Q: What is the target?

A: It is PaaI, an acyl-coenzyme A thioesterase from Bacteroidota, or possibly one domain of it. The binder is a nanobody. All structures and binding changes here come from computer prediction, with nothing measured in the lab.

Q: The target sequence is MIVENHIQKDEFAKLIGIEILEAYNGYAKMRMPITKNHLNGLGSVQGGALFTLADYTMGAASNSMGGECVTLNAQIDYFRGKSEGVLISIAKPVKQGKTIILYDVEVRMEDTDQLIAVFRGTAFRKR

The starting nanobody is DVQLQASGGGSVQAGGSLRLSCVASQNIFDSDVMGWYRQVPGSQRERVALIFEDKTRYAGSVEGRFTISRDNAKNSIYLQMNNLKPEDSAVYYCRADLERAYWGQGTQVTVSS

The predicted pose of the binder on its target:
């Protein structure tokens, strides 16, 4: 299930090939096939691309409950570099307030379930 | 296949402590991501703690109360759980992220009021 909202209009997410698989009830799951355009100069997925994937996943999750949510802050830990394959990103709420929602996002390989990165973020409900 | 053997679960009153252990059937290294997850019936597994190199990360609900540690010489990771609360009751699973993900069989933790 994917709640229809402004998240589908994100042109940067489209540019880097992020696919929405699920986005409902404060939960989201994304898929991103790795392409050469994601790779840094060492041949691994750029940290910024991983951050974008995780941040967009939180954005879809938080906005799936109505209103307009934006990222207030976030941090990411990178565990592994990959040059190919498909990334899965899943956002789950850790704590839900009226205005502030804390999220954990995990980025994993689709085939092996290897943990690539973990992201902790704060979504802020503007409206 | 890598096998992970988790142990140390049990019943304890609120405010008590438990120490979980997980032994891997092959060598583990600092570069391997190791962790503890927990699951309450009817819910998805949630991440409790991770250890990778010199870094540790905790779920907000356990931060300050739980400590993950690693002893590579014994192929083991541990979870020291202090000041336990009834909401910590769950099956606890260790997980190793090696060439692929591996899960232990789980150990039950029950915290009574």
């Amino acid at each position: 299930m994917i709640v229809e909202n402004h998240i589908q209009k994100d042109e940067f997410a489209k540019l880097i090939g992020i696919e929405i698989l699920e986005a409902y009830n404060g939960y989201a799951k994304m898929r991103m096939p790795i392409t050469k355009n994601h790779l840094n100069g060492l041949g691994s997925v750029q940290g910024g691309a991983l951050f974008t994937l995780a941040d967009y996943t939180m954005g879809a999750a938080s906005n799936s409950m109505g209103g307009e949510c934006v990222t207030l802050n976030a941090q990411i830990d990178y565990f592994r570099g990959k040059s190919e394959g498909v990334l899965i990103s899943i956002a789950k709420p850790v704590k839900q307030g009226k205005t502030i929602i804390l999220y954990d996002v995990e980025v994993r390989m689709e085939d092996t379930d290897q943990l690539i990165a973990v992201f902790r973020g704060t979504a802020f409900r503007k409206r | 296949d890598v096998q992970l053997q988790a142990s140390g679960g049990g019943s304890v009153q609120a405010g008590g402590s438990l120490r979980l252990s997980c032994v891997a059937s092959q060598n583990i290294f600092d570069s391997d991501v190791m962790g503890w997850y927990r699951q309450v019936p009817g819910s998805q597994r949630e991440r409790v703690a991770l250890i990778f190199e010199d870094k540790t990360r905790y779920a907000g609900s356990v931060e300050g109360r739980f400590t993950i540690s690693r002893d590579n010489a014994k192929n083991s990771i541990y979870l020291q759980m202090n000041n336990l609360k009834p909401e910590d009751s769950a099956v606890y699973y260790c997980r190793a992220d090696l060439e692929r993900a591996y899960w232990g069989q789980g150990t039950q933790v029950t915290v009574s009021s």

Where is the site?

A: Numbering each chain sequentially, it covers target strand residues including Asp77, Asp104, Glu106, Arg108, Val118 and Arg120, and loop residues Phe79, Arg80 and Thr112 to Leu115.

Q: The first round changes the nanobody's Tyr58 to Val, in CDR2. What happens?

A: The change is predicted to improve binding, giving a new running best. Tyr58 has a backbone hydrogen bond to the target's Arg120, while valine makes no steady contact. Any benefit seems indirect: the binder's Asp32, Val33 and Tyr37 gain contacts, though Arg95 and Asp97 lose some.

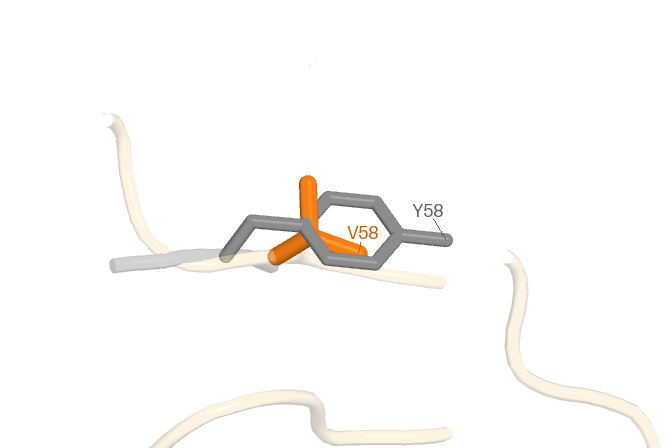
Tyr58 to Val, with no target residue near enough to draw; close-ups show old side chains in gray, new ones in orange and target residues in blue. Only one of the repeated predictions is pictured each time, with dashes for its possible hydrogen bonds; the text goes by what most predictions agree on, which may be fewer bonds.

Q: With Val58 kept, what about Leu98 to Glu in CDR3?

A: It is expected to reduce affinity sharply. Leu98 hydrogen-bonds through its backbone to the target's Gln114, and with glutamate no reliable pose emerges. Glutamate could offer the same backbone bond, so leucine's shape or hydrophobicity may matter.

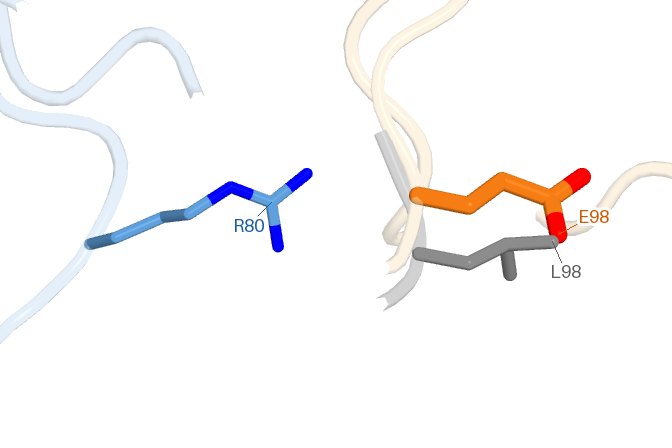
Leu98 to Glu, with the target's Arg80.

Q: And Phe52 to Leu in CDR2?

A: This is predicted to impair binding severely. Phenylalanine rests against the target's Asp77 and Phe79, whereas leucine reaches only Phe79. A broad, flat ring probably fits this surface better.

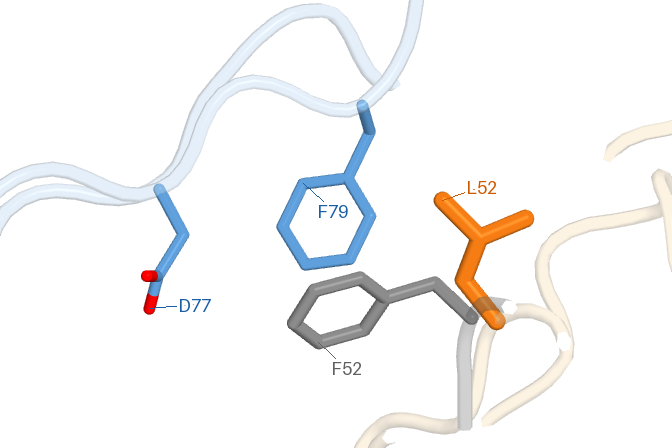
Phe52 to Leu, with the target's Asp77 and Phe79.

Q: How does Val33 to Ser in CDR1 fare with Arg95 to Lys in CDR3?

A: The pair is expected to reduce affinity greatly. In the running best, Val33 lies against the target's Phe79 and Leu115, and Arg95 hydrogen-bonds to the backbone of its Asp113. Serine is more polar and lysine has fewer hydrogen-bond donors, but the variant cannot be placed confidently, and either change could be responsible.

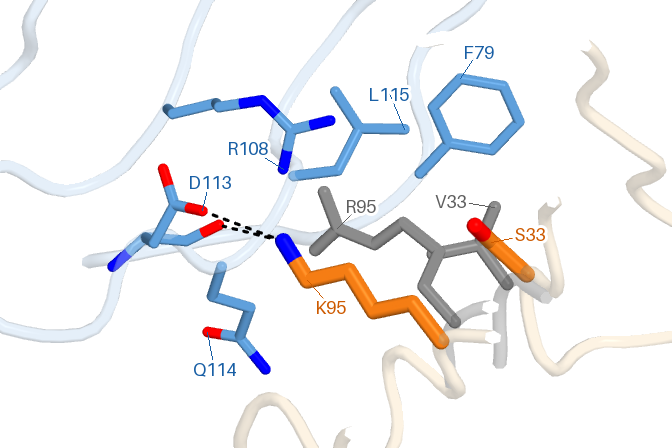
Val33 to Ser and Arg95 to Lys, with the target's Phe79, Arg108 and Asp113 to Leu115.

Q: What of Asp32 to His in CDR1, with Asp97 to Ile in CDR3?

A: Together they are predicted to impair binding heavily. Both aspartates form salt bridges with the target's Arg80, and Asp97 also touches its Gln114 and hydrogen-bonds to its Leu115 backbone. No dependable pose remains, perhaps because both acidic partners of Arg80 disappear at once.

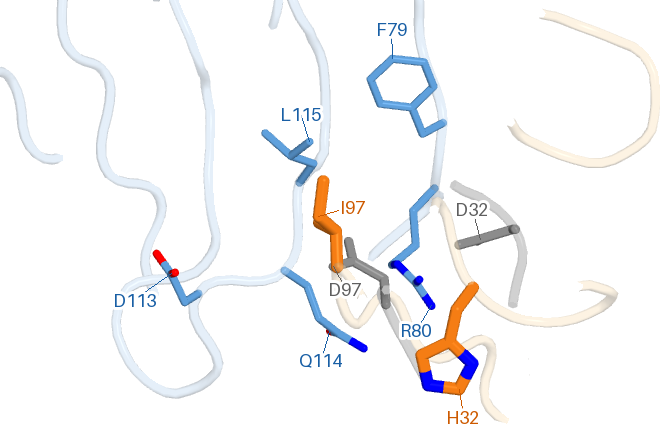
Asp32 to His and Asp97 to Ile, laid onto the earlier design's pose, with the target's Phe79, Arg80 and Asp113 to Leu115.

Q: Suppose only Asp32 changes, to Phe?

A: That is expected to reduce affinity by a wide margin. The salt bridge to the target's Arg80 gives way to a glancing contact, and the binder's Val33 leaves the target's Leu115. The lost charge, the added bulk or both may be the cause.

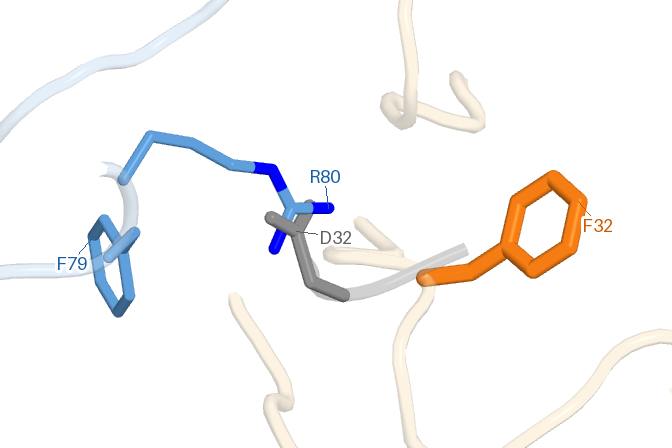
Asp32 to Phe, with the target's Phe79 and Arg80.

Q: What does Leu50 to Ser in CDR2 do alongside Arg95 to Tyr?

A: The combination is predicted to impair binding drastically. Leu50 nestles among the target's Phe79, Leu115 and Val118, while Arg95 bonds to its Asp113 backbone. The variant has no convincing pose. A small, polar serine would cover that hydrophobic patch poorly, though this round cannot separate the two changes.

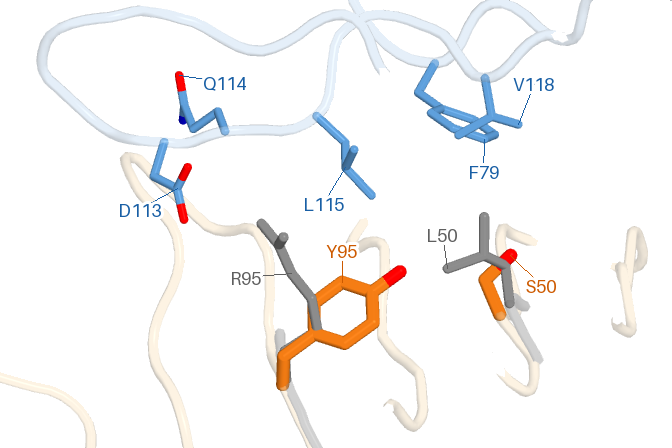
Leu50 to Ser and Arg95 to Tyr, overlaid on the earlier pose, with the target's Phe79, Asp113 to Leu115 and Val118.

Q: How about Arg57 to Ile in CDR2?

A: It is expected to enhance affinity, and it joins Val58 in the running best. Arginine's salt bridge to the target's Asp77 is replaced by isoleucine packing against Asp77 and Phe79, and the binder's Lys55 takes over the bridge. This plausibly adds hydrophobic contact while keeping the charge paired. The binder's Asp32 loses its bridge to the target's Arg80, so that link appears dispensable here.

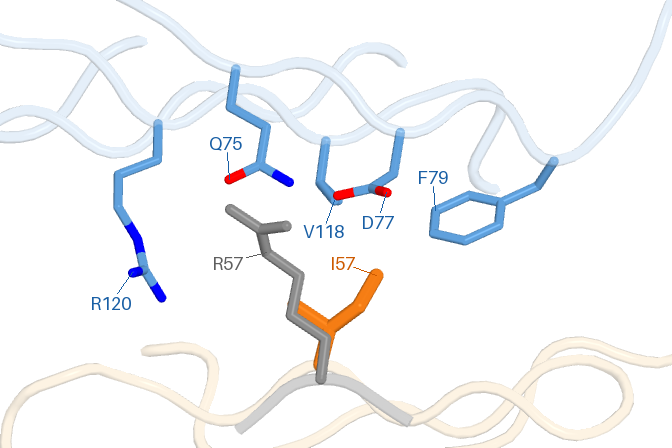
Arg57 to Ile, with the target's Asp77, Phe79, Val118 and Arg120.

Q: On that design, what does Leu98 to Ile do?

A: It is predicted to impair binding. The backbone bond to the target's Gln114 survives, but the binder's neighbouring Asp97 stops packing against that residue. Isoleucine branches closer to the backbone, which may disturb the loop.

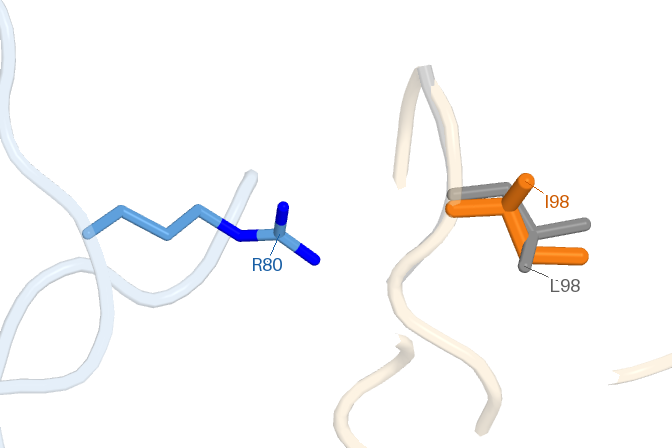
Leu98 to Ile, with the target's Arg80.

Q: And Leu98 to Ile together with Ser31 to Gly in CDR1?

A: This pair is expected to reduce affinity. Ser31 has no lasting target contact, and glycine only grazes the target's Arg80. Ile98 keeps the backbone bond to the target's Gln114 and adds one to Arg80, so these contacts do not explain the decline, which resembles that of Ile98 alone.

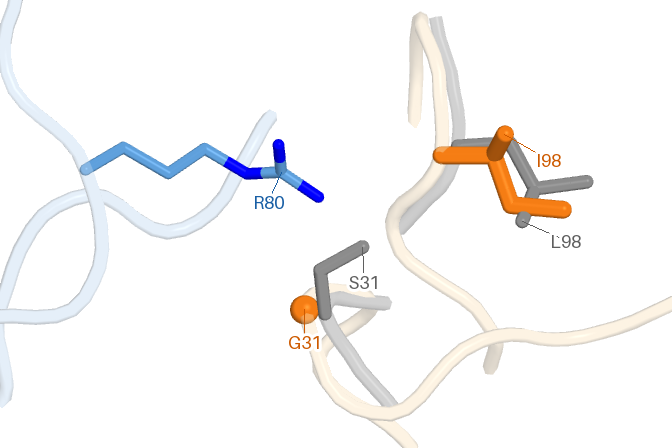
Ser31 to Gly and Leu98 to Ile, with the target's Arg80.

Q: What if Ile57 goes to Tyr and Val58 returns to Tyr?

A: That is predicted to impair binding. Tyr57 still lies against the target's Asp77 and Phe79, but Tyr58 merely brushes its Arg120, where Val58 makes a backbone hydrogen bond in the running best. The binder's Lys55 also loses its salt bridge. Two large rings may crowd this stretch, though their separate effects are unknown.

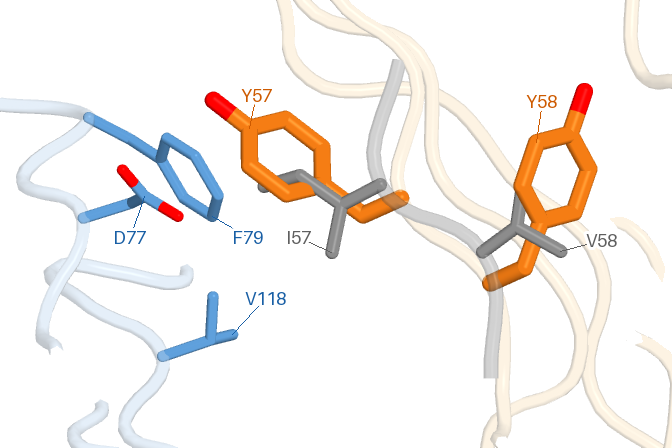
Ile57 to Tyr and Val58 to Tyr, with the target's Asp77, Phe79 and Val118.

Q: How does Phe52 to Leu fare with Ile57 present?

A: It is again expected to reduce affinity steeply. Leucine still meets the target's Phe79, but the binder's Leu50 and Asp97 lose their packing on the target's Val118 and Leu115, respectively. The ring may help seat the wider interface.

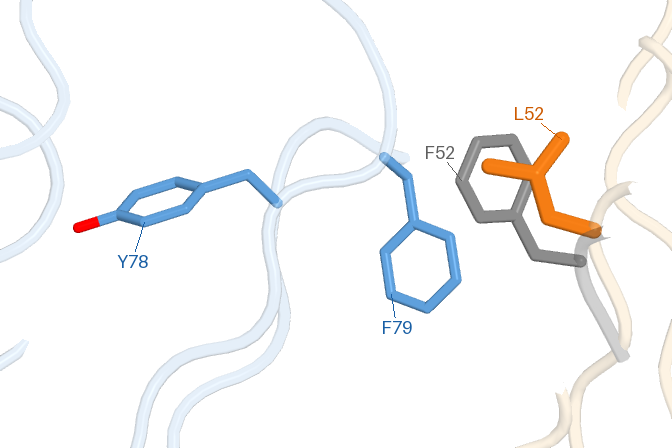
Phe52 to Leu, with the target's Tyr78 and Phe79.

Q: And Phe52 to Pro, combined with Leu98 to Ile?

A: These changes are predicted to impair binding severely. Both positions keep their target partners, Phe79 and Gln114, but the binder's Asp97 loses contacts with the target's Arg80 and Leu115. Ile98 alone costs less, suggesting that proline adds to the damage.

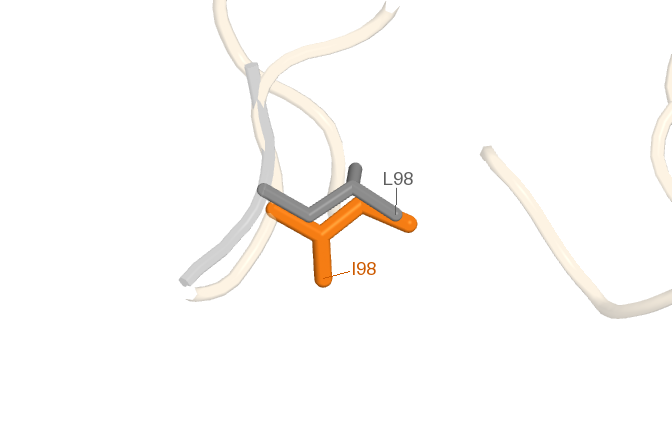
Leu98 to Ile, with no target residue within drawing range.

Q: What comes of Lys55 to Asn in CDR2?

A: It is predicted to leave binding about the same, and the running best keeps lysine. The salt bridge to the target's Asp77 vanishes, and asparagine finds no stable partner. That bridge may contribute little, or the binder's Asp32 may compensate by rejoining the target's Arg80.

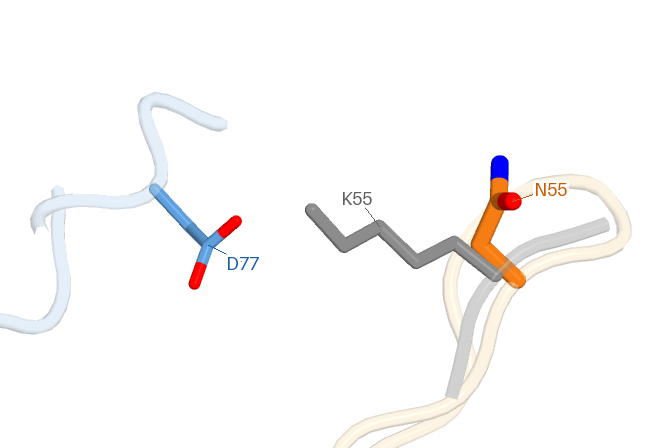
Lys55 to Asn, with the target's Asp77.

Q: What about Phe52 to Val?

A: Valine is expected to reduce affinity greatly. It still touches the target's Phe79 and no other contacts change, so the inferred cost is a smaller packing surface.

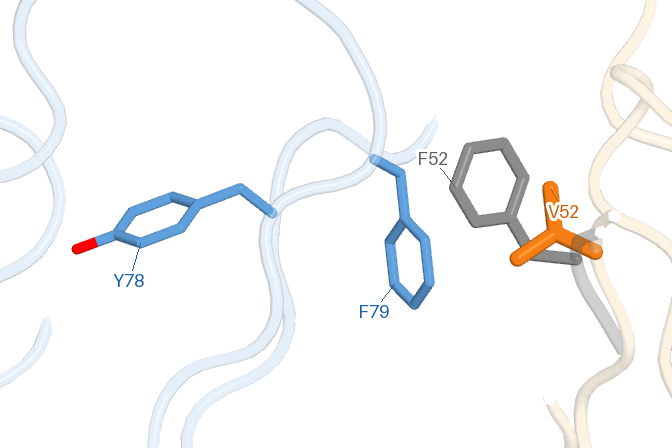
Phe52 to Val, with the target's Tyr78 and Phe79.

Q: And Phe52 to Asp?

A: Aspartate is predicted to impair binding, though less than leucine or valine. It too touches the target's Phe79 without supplying a ring. The binder's Lys55 shifts from the target's Asp77 to its Phe79 and Tyr78 backbone, which might soften the loss.

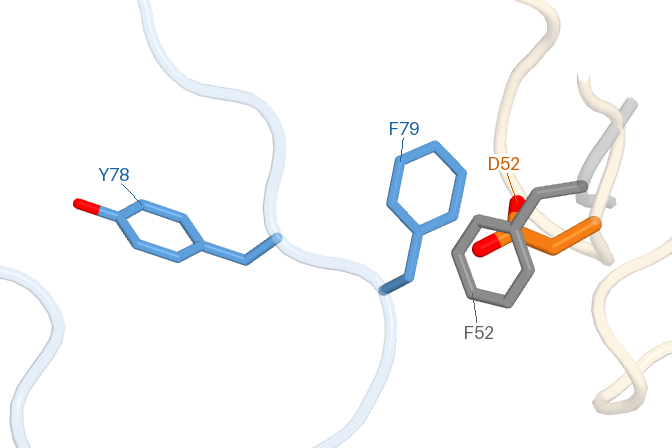
Phe52 to Asp, with the target's Tyr78 and Phe79.

Q: How does Ile57 to Asp do with Glu99 to Asn in CDR3?

A: The pair is expected to reduce affinity sharply. Asp57 gains a salt bridge to the target's Arg120, but gives up isoleucine's packing and puts a negative charge beside the target's Asp77. Asn99 loses glutamate's backbone bond to the target's Gln114, barely reaching it or Thr112. Either change could account for the drop.

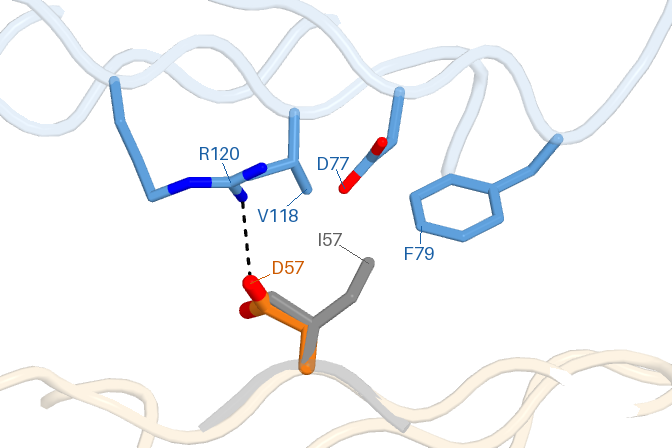
Ile57 to Asp, with the target's Asp77, Phe79, Val118 and Arg120.

Q: What about Arg95 to Tyr with Glu99 to Gln?

A: This pair is predicted to improve binding and becomes the running best. Arg95 bonds to the target's Asp113 but sits near its like-charged Arg108. Tyrosine instead packs against Arg108 and hydrogen-bonds to it, while Gln99 preserves the backbone bond to the target's Gln114. Relief of repulsion is a plausible reason, though neither change is tested alone. Tyr95's showing here also points toward Ser50 as the trouble in their earlier pairing.

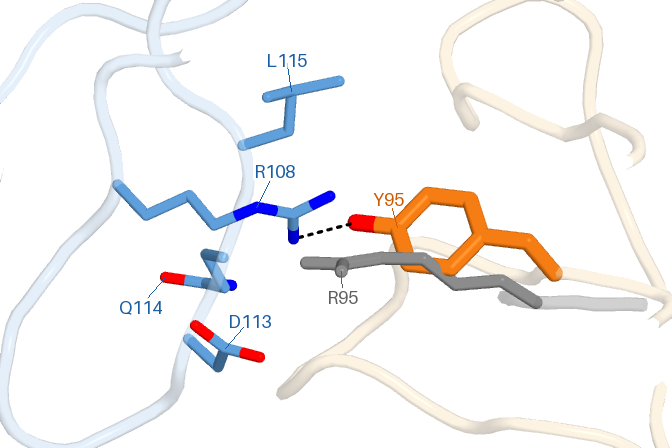
Arg95 to Tyr, with the target's Arg108 and Asp113 to Leu115.

Q: Which design is best overall?

A: The one carrying Ile57, Val58, Tyr95 and Gln99. Its interface is confidently modelled, and it is expected to enhance affinity greatly over the start. Its sequence is DVQLQASGGGSVQAGGSLRLSCVASQNIFDSDVMGWYRQVPGSQRERVALIFEDKTIVAGSVEGRFTISRDNAKNSIYLQMNNLKPEDSAVYYCYADLQRAYWGQGTQVTVSS

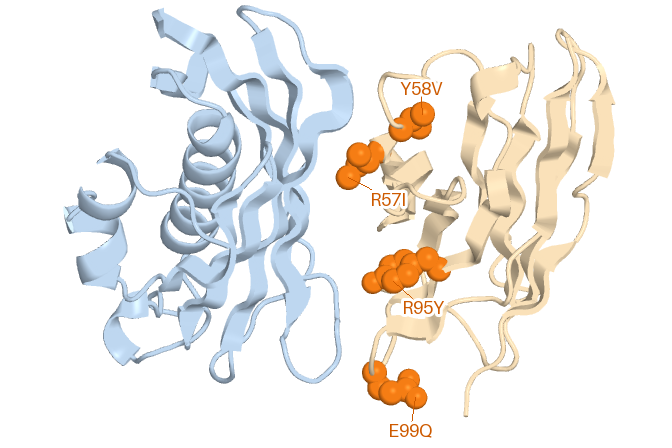
The final complex, with the target in pale blue, the binder in pale orange and side chains differing from the start as orange spheres.

Q: What does this target want from a binder?

A: The predictions favor hydrophobic cover for the target's Phe79, supplied by the binder's Val33, Leu50, Ile57 and aromatic Phe52, with compact Val58 nearby. In CDR3 they favor Tyr95 against the target's Arg108, as tested with Gln99, acidic Asp97 beside its Arg80, and leucine at 98. The backbone of binder residues 98, 99 and 101 holds the target's loop at Gln114 and Thr112. In the framework, Tyr37 hydrogen-bonds to the target's Glu106 and Arg108, and Arg47 pairs with its Asp104 and Glu106, though neither binder residue is varied.

The predictions disfavor replacing Phe52 or Leu98, or putting phenylalanine at 32. On the weaker evidence of paired changes, they also argue against serine at 33 or 50, removing both acids near the target's Arg80, and placing an acid at 57 beside its Asp77.